# Fitting a minibinder to a polar and hydrophobic strand surface

This site posed a mixed chemical problem. Its strands offered backbone groups for hydrogen bonding, while acidic side chains lay beside hydrophobic ones, so a binder had to cover the nonpolar surface without stranding a buried charge. The target was a large polyvalent protein associated domain-containing protein from Eubacteriales, possibly just one domain of it, and the binder was a 72-residue miniprotein.

Target sequence: MNIIVQANTPEQNRFVTISDFKDCMRWHGEVEFIWNDITYTITHPEGKINISEADEPETEKWCDTADEVLEYMVGKDRLRDVIT

Starting binder: SNYAHLIGPNPVIPDPDDPGKRIRFIIRRYKNSGLSDDELRAELRARLERAGVSAADQEKYVDIIMAIIKAQ

The two are predicted to dock like this:
């Protein structure tokens, strides 16, 4: 079994489909992204999904599923509409 | 740009036996944690364990990810 850890290119870093994003959540992947000049982080404390604006704990939301986190509002937009 | 810009570099662990398995790490999160090396290794092992990575593979990935953290 080959184990490869690589620096991400923009193409490798991108979620092409919602299914790719859901796979990331299933495997407890951490995500940091910028949308409209605001930075967001997705982490998996205790195996749940936590999303917030970076360094803004009052904006956090705890989710049990990827579908739930995809409804998080990034400004006026749903995450599902901007993450791919 | 009409889509969110994911910040990198974030290591991704591809698994050829499960091509959909991609485990992402935000390295600066660990770099800025204030945790000792032993605490960082324990945190990384716990994440890999929850993601279903075998104990043998965990050891290899933890070493690689620690090296990346130290190089930042």
């Amino acid at each position: 079994m080959n184990i490869i850890v690589q620096a991400n290119t923009p193409e490798q870093n991108r979620f092409v489909t919602i299914s790719d994003f859901k796979d990331c959540m299933r495997w407890h992947g951490e995500v940091e992204f910028i949308w409209n000049d605001i930075t967001y982080t997705i982490t998996h404390p205790e195996g749940k999904i936590n999303i917030s604006e970076a360094d803004e704990p009052e904006t956090e939301k705890w989710c049990d599923t990827a579908d739930e986190v995809l409804e998080y509002m990034v400004g006026k937009d749903r995450l599902r509409d901007v993450i791919t | 740009s009409n889509y969110a810009h994911l910040i990198g570099p974030n290591p991704v662990i591809p698994d050829p036996d499960d091509p959909g398995k991609r485990i992402r790490f935000i390295i600066r999160r660990y770099k800025n944690s204030g945790l000792s090396d032993d605490e960082l290794r324990a945190e990384l092992r716990a994440r890999l364990e929850r993601a279903g990575v075998s104990a043998a593979d965990q050891e290899k990935y933890v070493d690689i990810i620690m090296a990346i953290i130290k190089a930042q």

All structures and binding changes here were computed, not measured. Each variant carried mutations made on the baseline, the best binder design up to that point.

In the starting model, binder residues 4 to 7 ran along the target's Glu32 to Ile34 strand. Binder Arg29, Tyr30 and Arg47 gathered around target Glu30, and binder Arg28 formed a salt bridge with target Glu32.

## The opening loop and the approach to target Glu30

With phenylalanine in place of Leu6, aspartate in place of Asn10 and tryptophan in place of Ile26, the binder was predicted to rank far below the baseline. Leu6 had nestled among target Asn13, Phe15, Val31 and Phe33, and Ile26 had lain along target Glu30 to Glu32. The larger rings may not have fitted, but the variant could not be placed reliably.

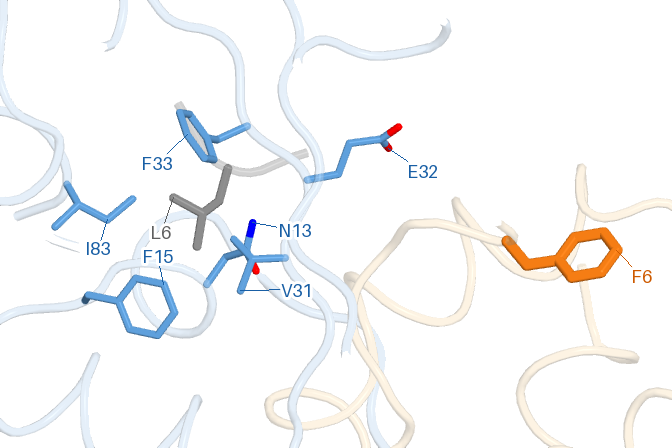
Phenylalanine (orange) in place of Leu6 (gray), overlaid on the baseline pose, with target Phe15, Val31 and Phe33 in blue. Each close-up shows one of several predicted models, with close polar atoms joined by dashes; a bond that most other predictions lack is treated as absent in the text.

Leucine in place of Ile26 and methionine in place of Arg29 were strongly unfavorable for modelled binding. No dependable binding geometry emerged. Methionine could not supply Arg29's salt bridge to target Glu30, which was one plausible cost.

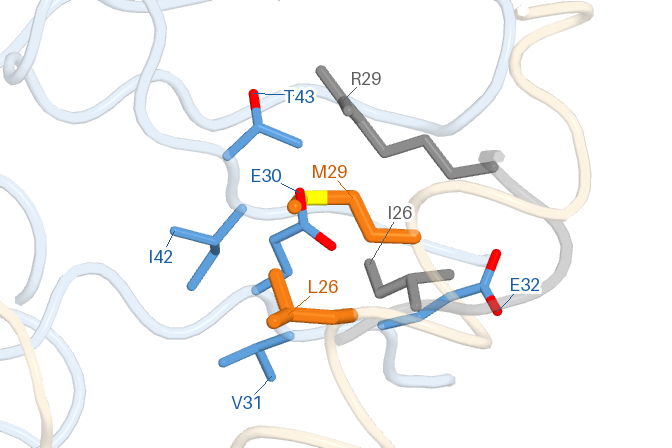
Leucine in place of Ile26 and methionine in place of Arg29, overlaid on the baseline pose near target Glu30, Glu32 and Thr43.

Introducing tyrosine in place of Ile7 and aspartate in place of Lys21 greatly loosened the predicted grip. Ile7 had covered target Glu32 to Ile34, and Lys21 had leaned on target Trp27. The new arrangement was uncertain, though a bulky ring and a short acid may both have matched those surfaces poorly.

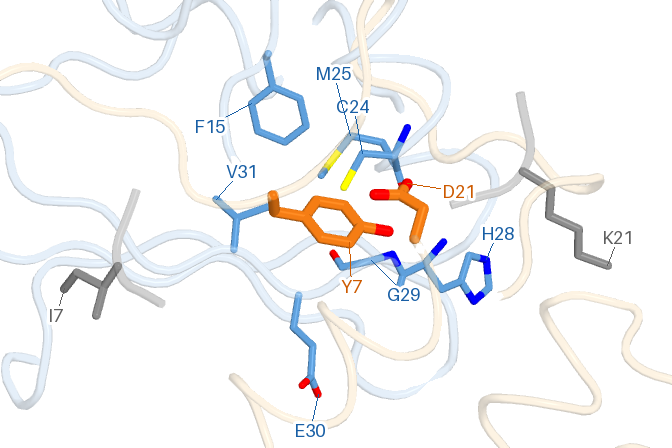
Tyrosine in place of Ile7 and aspartate in place of Lys21, overlaid on the baseline pose, with target Phe15, Cys24 and His28.

The variant with leucine in place of Asp15 and aspartate in place of Gly20 was dropped, with far worse predicted binding. Neither original residue had held a steady target contact, and the variant had no reliable placement. The contacts did not explain the loss.

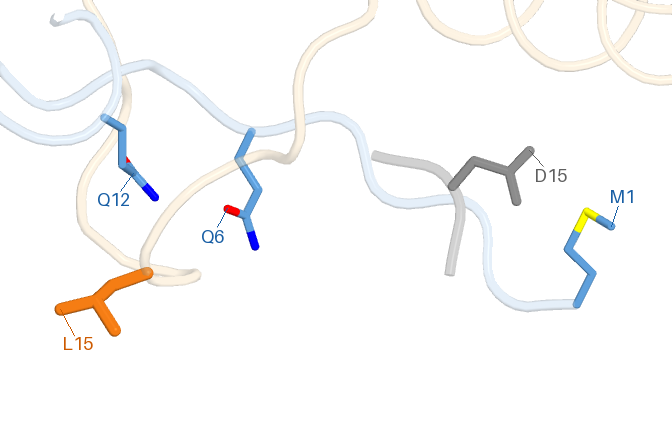
Leucine in place of Asp15, overlaid on the baseline pose, with target Met1, Gln6 and Gln12.

With tryptophan in place of Tyr3 and isoleucine in place of Asp17, predicted binding ranked alongside the baseline. The larger ring kept target Thr84 and reached target Arg14, position 17 stayed unengaged, and binder Tyr61 lost target Val5. Neither mutation was carried forward.

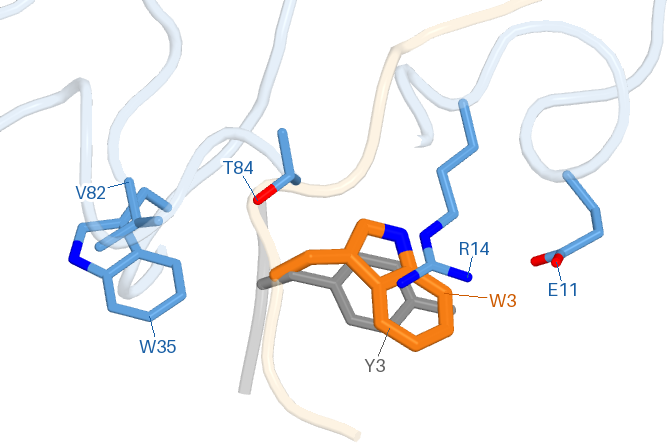
Tryptophan in place of Tyr3, with target Arg14 and Thr84.

Glutamate in place of Asp15 and leucine in place of Ile26 were computed to be strongly unfavorable, leaving no trustworthy complex. Both mutations were conservative, but leucine lacks the beta branching that may have helped Ile26 hold its strand against target Glu30 to Glu32. Position 15 could equally have been responsible.

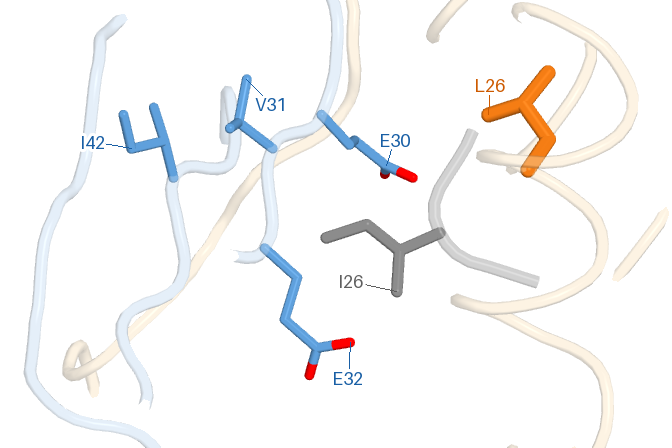
Leucine in place of Ile26, overlaid on the baseline pose beside target Glu30, Val31 and Glu32.

Putting tryptophan in place of Phe25 and tyrosine in place of Arg50 sharply weakened the modelled grip. Phe25 had only grazed target Glu30, while Arg50 had rested against target His28. Without a credible structure for the variant, the cause stayed unclear.

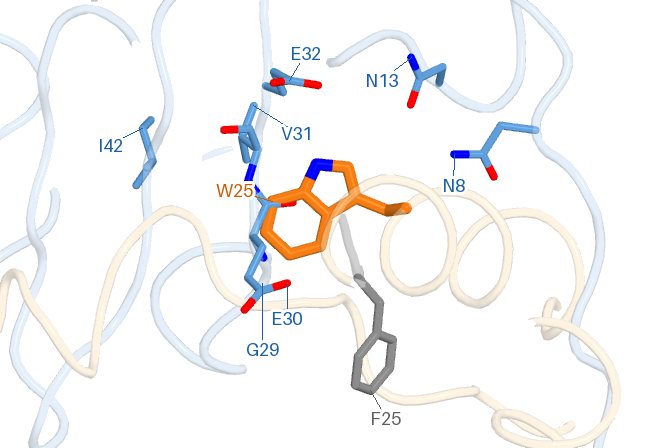
Tryptophan in place of Phe25, overlaid on the baseline pose, with target Asn13, Glu30 and Glu32.

## The binder's strands and the target's amino terminus

The variant with leucine in place of Ile7, leucine in place of Gly8 and valine in place of Pro11 was a keeper, predicted to bind better. Leu7 preserved the backbone hydrogen bond to target Glu32. Leu8 reached target Asn8, Thr9 and Asn13, where glycine had offered almost nothing, and binder Asn10 gained a hydrogen bond to target Asn13. These gains may have outweighed reduced contact with target Ile3, Val5 and Ala7. All three mutations entered the baseline.

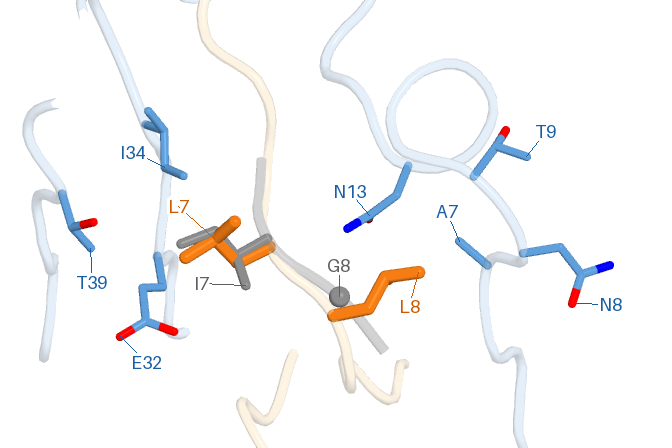
Leucines in place of Ile7 and Gly8, with target Asn8, Thr9, Asn13, Glu32 and Ile34.

With valine in place of Leu7 and methionine in place of Arg24, the binder was expected to rank below the baseline. Val7 lost the backbone bond to target Glu32 and met target Asn13 and Phe15 instead, suggesting that the loop had slipped. Met24 kept the backbone bond to target Glu30 but lacked arginine's hydrogen bond to target Asn13.

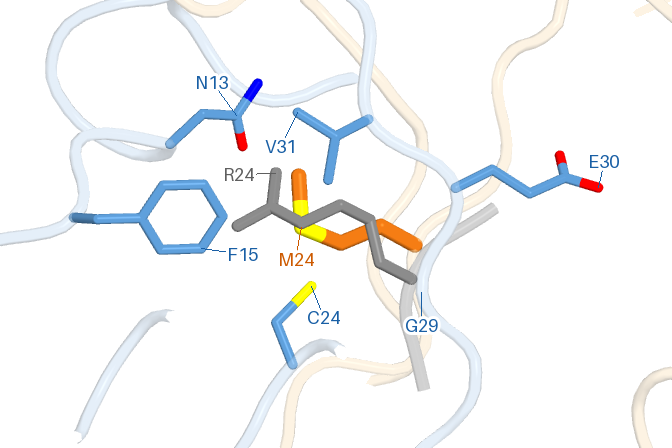
Methionine in place of Arg24, with target Asn13, Phe15, Gly29 and Glu30.

Glutamate in place of Leu7, with prolines in place of Leu8 and Ile26, was highly unfavorable in the prediction. No reliable geometry resulted. Glutamate may have been repelled by target Glu32, and proline, having no amide hydrogen, may have broken position 26's backbone bond to target Glu30.

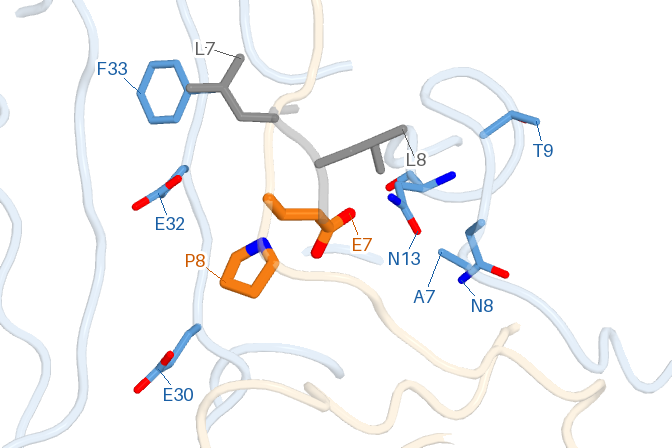
Glutamate in place of Leu7 and proline in place of Leu8, with target Asn8, Asn13 and Glu32.

Grafting in proline in place of Leu8 and glutamate in place of Pro14 greatly improved the predicted grip. Pro8 only brushed the target, but Glu14 made a backbone hydrogen bond with target Asn2 and touched target Ile4, while binder Val12 paired with that isoleucine's backbone. Removing Pro14 freed an amide hydrogen and plausibly let the two chains pair as strands, although neither mutation was tested alone. Both joined the baseline.

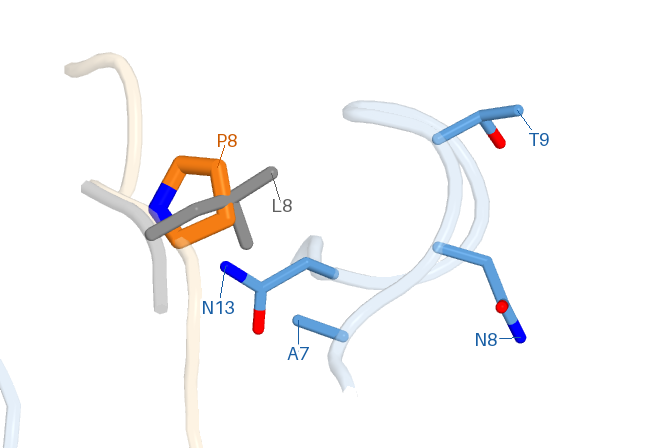
Proline in place of Leu8, with target Ala7, Asn8, Thr9 and Asn13.

## Around target Trp27, Glu30 and Val31

The variant with valine in place of Lys21 and isoleucine in place of Tyr30 was discarded, its computed binding far worse. Val21 still met target Trp27, though no longer target Met1. Ile30 lost tyrosine's hydrogen bond and contact with target Glu30, and binder Arg29's salt bridge vanished too, probably leaving that carboxylate short of partners.

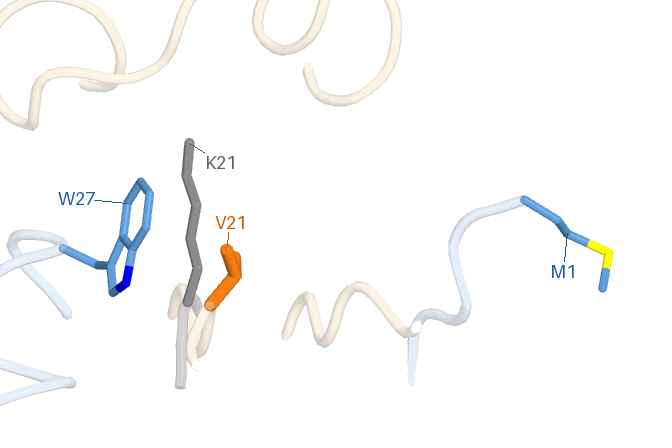
Valine in place of Lys21, with target Met1 and Trp27.

With glutamine in place of Lys21 and arginine in place of Tyr61, modelled binding ranked far below the baseline. Lys21 had touched target Met1 and Trp27, and Tyr61 had covered target Met1 and Ile3 while hydrogen bonding to the methionine's backbone. Arginine may have suited that nonpolar patch poorly, but the variant's position was too uncertain to tell.

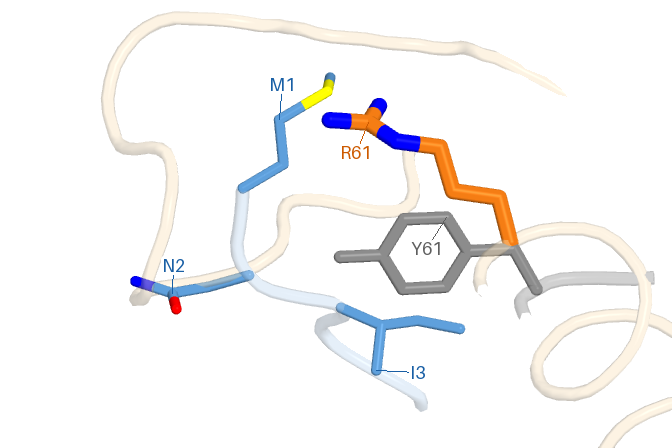
Arginine in place of Tyr61, overlaid on the baseline pose beside target Met1, Asn2 and Ile3.

Isoleucine in place of Leu6 and asparagine in place of Ile26 were favorable for predicted binding, and both were carried forward. Ile6 retained target Asn13, Phe15 and Val31. Asn26 kept the backbone bond to target Glu30 while giving up target Val31 and Glu32, and binder Val12 shifted its backbone pairing from target Ile4 to Val5. A small polar residue may have suited the acidic surroundings, but the contacts gave no clear reason for the gain.

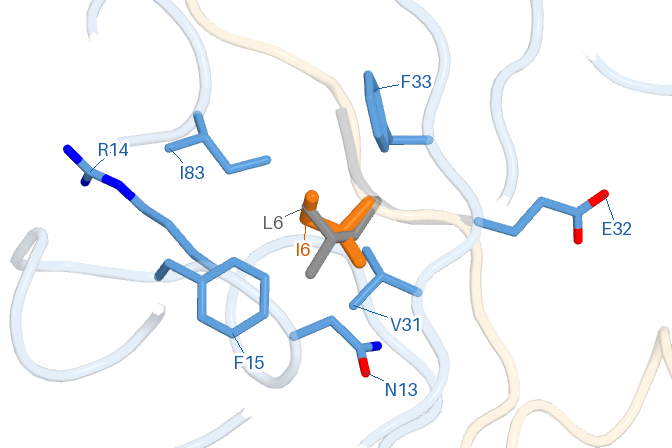
Isoleucine in place of Leu6, with target Asn13, Phe15 and Val31.

Installing phenylalanine in place of Lys21, isoleucine in place of Arg29 and phenylalanine in place of Tyr30 greatly loosened the computed grip. Phe21 still lay against target Trp27. Ile29 and Phe30 still touched target Glu30, but without the salt bridge and hydrogen bond. Surrounding a charge with nonpolar groups was a likely penalty.

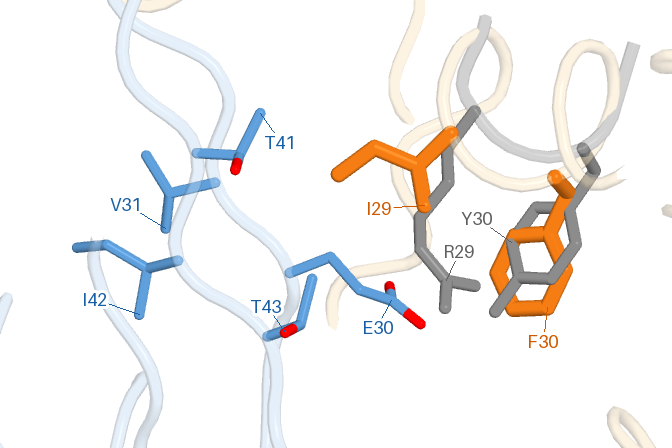
Isoleucine in place of Arg29 and phenylalanine in place of Tyr30, with target Glu30, Thr41 and Thr43.

## The binder's second strand and the interface rim

The variant with valine in place of Ile13, isoleucine in place of Phe25 and glutamine in place of Arg50 was dropped, predicted to bind far worse. Position 13 moved from target Asn2 to Val5, and position 50 from target Glu46 to His28, while position 25 remained marginal. Binder Asn10 and Val12 found new backbone partners, so a shifted strand register may have contributed, as may the loss of positive charge near target Glu46.

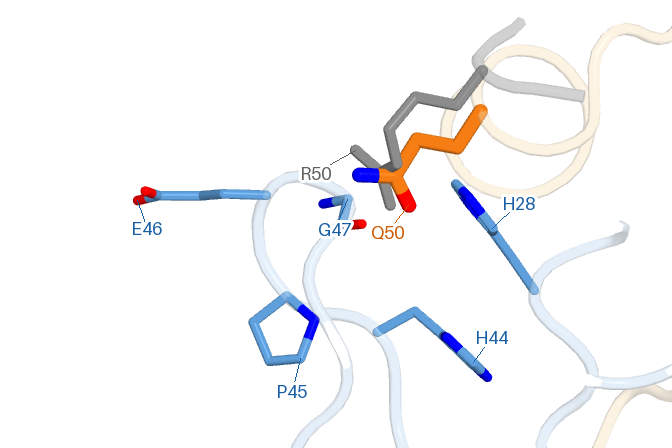
Glutamine in place of Arg50, with target His28 and Glu46.

With methionine in place of Arg24 and proline in place of Ser54, expected binding ranked below the baseline. Position 54 made no lasting contact either way. Met24 kept only its backbone bond to target Glu30, losing the hydrogen bonds to target Asn13 and contact with target Phe15 and Gly29. This echoed the earlier methionine variant and suggested that arginine's polar tip mattered.

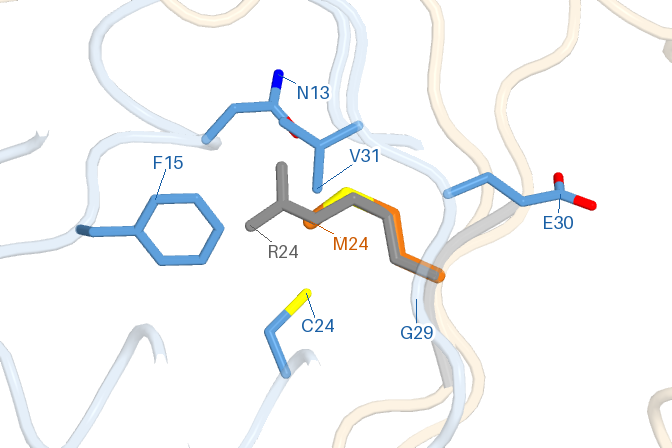
Methionine in place of Arg24, with target Asn13, Phe15 and Gly29.

Tyrosine in place of Asn26 and leucine in place of Asp57 were strongly unfavorable in the model. Tyr26 regained target Val31 and Glu32, while Leu57 lost a faint contact with target Asn2. Elsewhere, binder Ala4 left target Ile83 and binder Val12 paired with target Ile4 again. The ring may have gained local contact by displacing other parts of the interface.

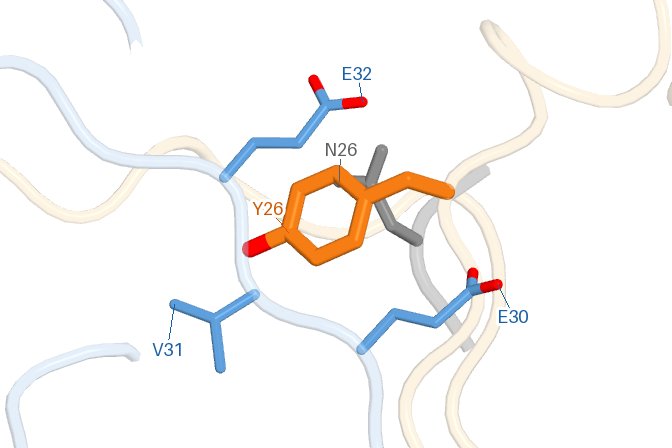
Tyrosine in place of Asn26, with target Glu30, Val31 and Glu32.

Adding glutamine in place of Asn2, arginine in place of Phe25 and tyrosine in place of Asn26 severely weakened the predicted grip. Binder Asn2 and Phe25 had only skimmed target Trp35 and Glu30, respectively. Bulk at position 26 was again a suspect, but there was no reliable complex to inspect.

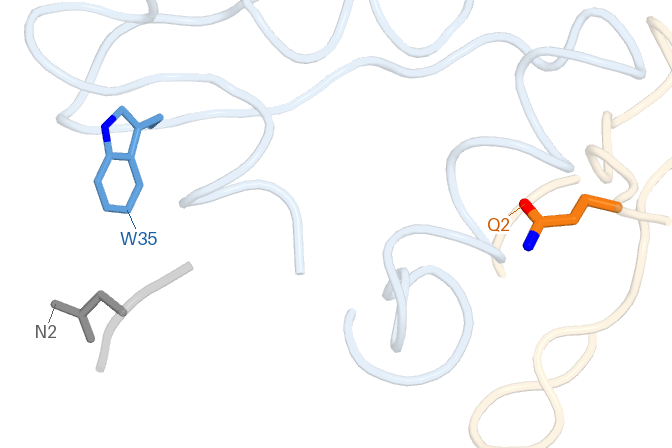
Glutamine in place of binder Asn2, overlaid on the baseline pose near target Trp35.

## The whole interface

The best design was the baseline reached with Ile6 and Asn26, which also carried Leu7, Pro8, Val11 and Glu14. It was predicted to bind far better than the start, with a confidently modelled interface.

Final binder: SNYAHILPPNVVIEDPDDPGKRIRFNIRRYKNSGLSDDELRAELRARLERAGVSAADQEKYVDIIMAIIKAQ

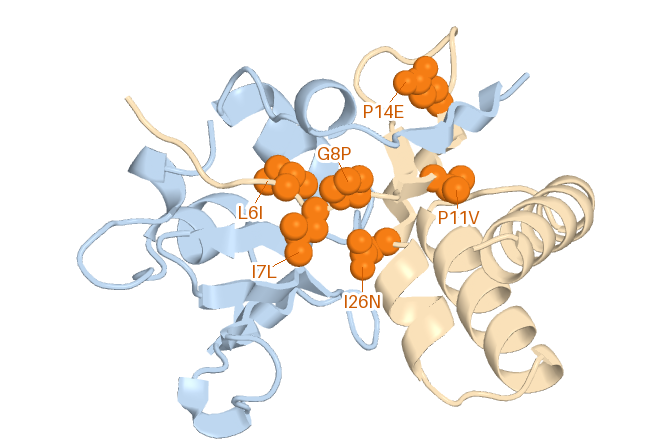
The final complex, with the target pale blue, the binder pale orange and side chains that differ from the start as orange spheres.

Mutations always came in groups, so preferences at single positions remained inferences. The predictions favored backbone pairing, with binder Ala4, His5 and Leu7 bonded to target Val82, Ile34 and Glu32, and binder Asn10, Val12 and Glu14 to target Ala7, Val5 and Ile3. That arrangement went with aliphatic side chains at binder positions 6 and 7, proline at 8 and a free backbone amide at 14.

They also favored polar partners for the target's polar groups: binder Arg29, Tyr30 and Arg47 around target Glu30, a compact Asn26 beside them, binder Arg28 at target Glu32 and binder Arg24 at target Asn13. Binder Lys21 and Tyr61 were best retained at the rim. The predictions argued against nonpolar replacements at binder positions 24, 29 and 30, large rings at 6, 7 and 26, and assuming that residues with little contact, such as Asp15 and Phe25, were free to change.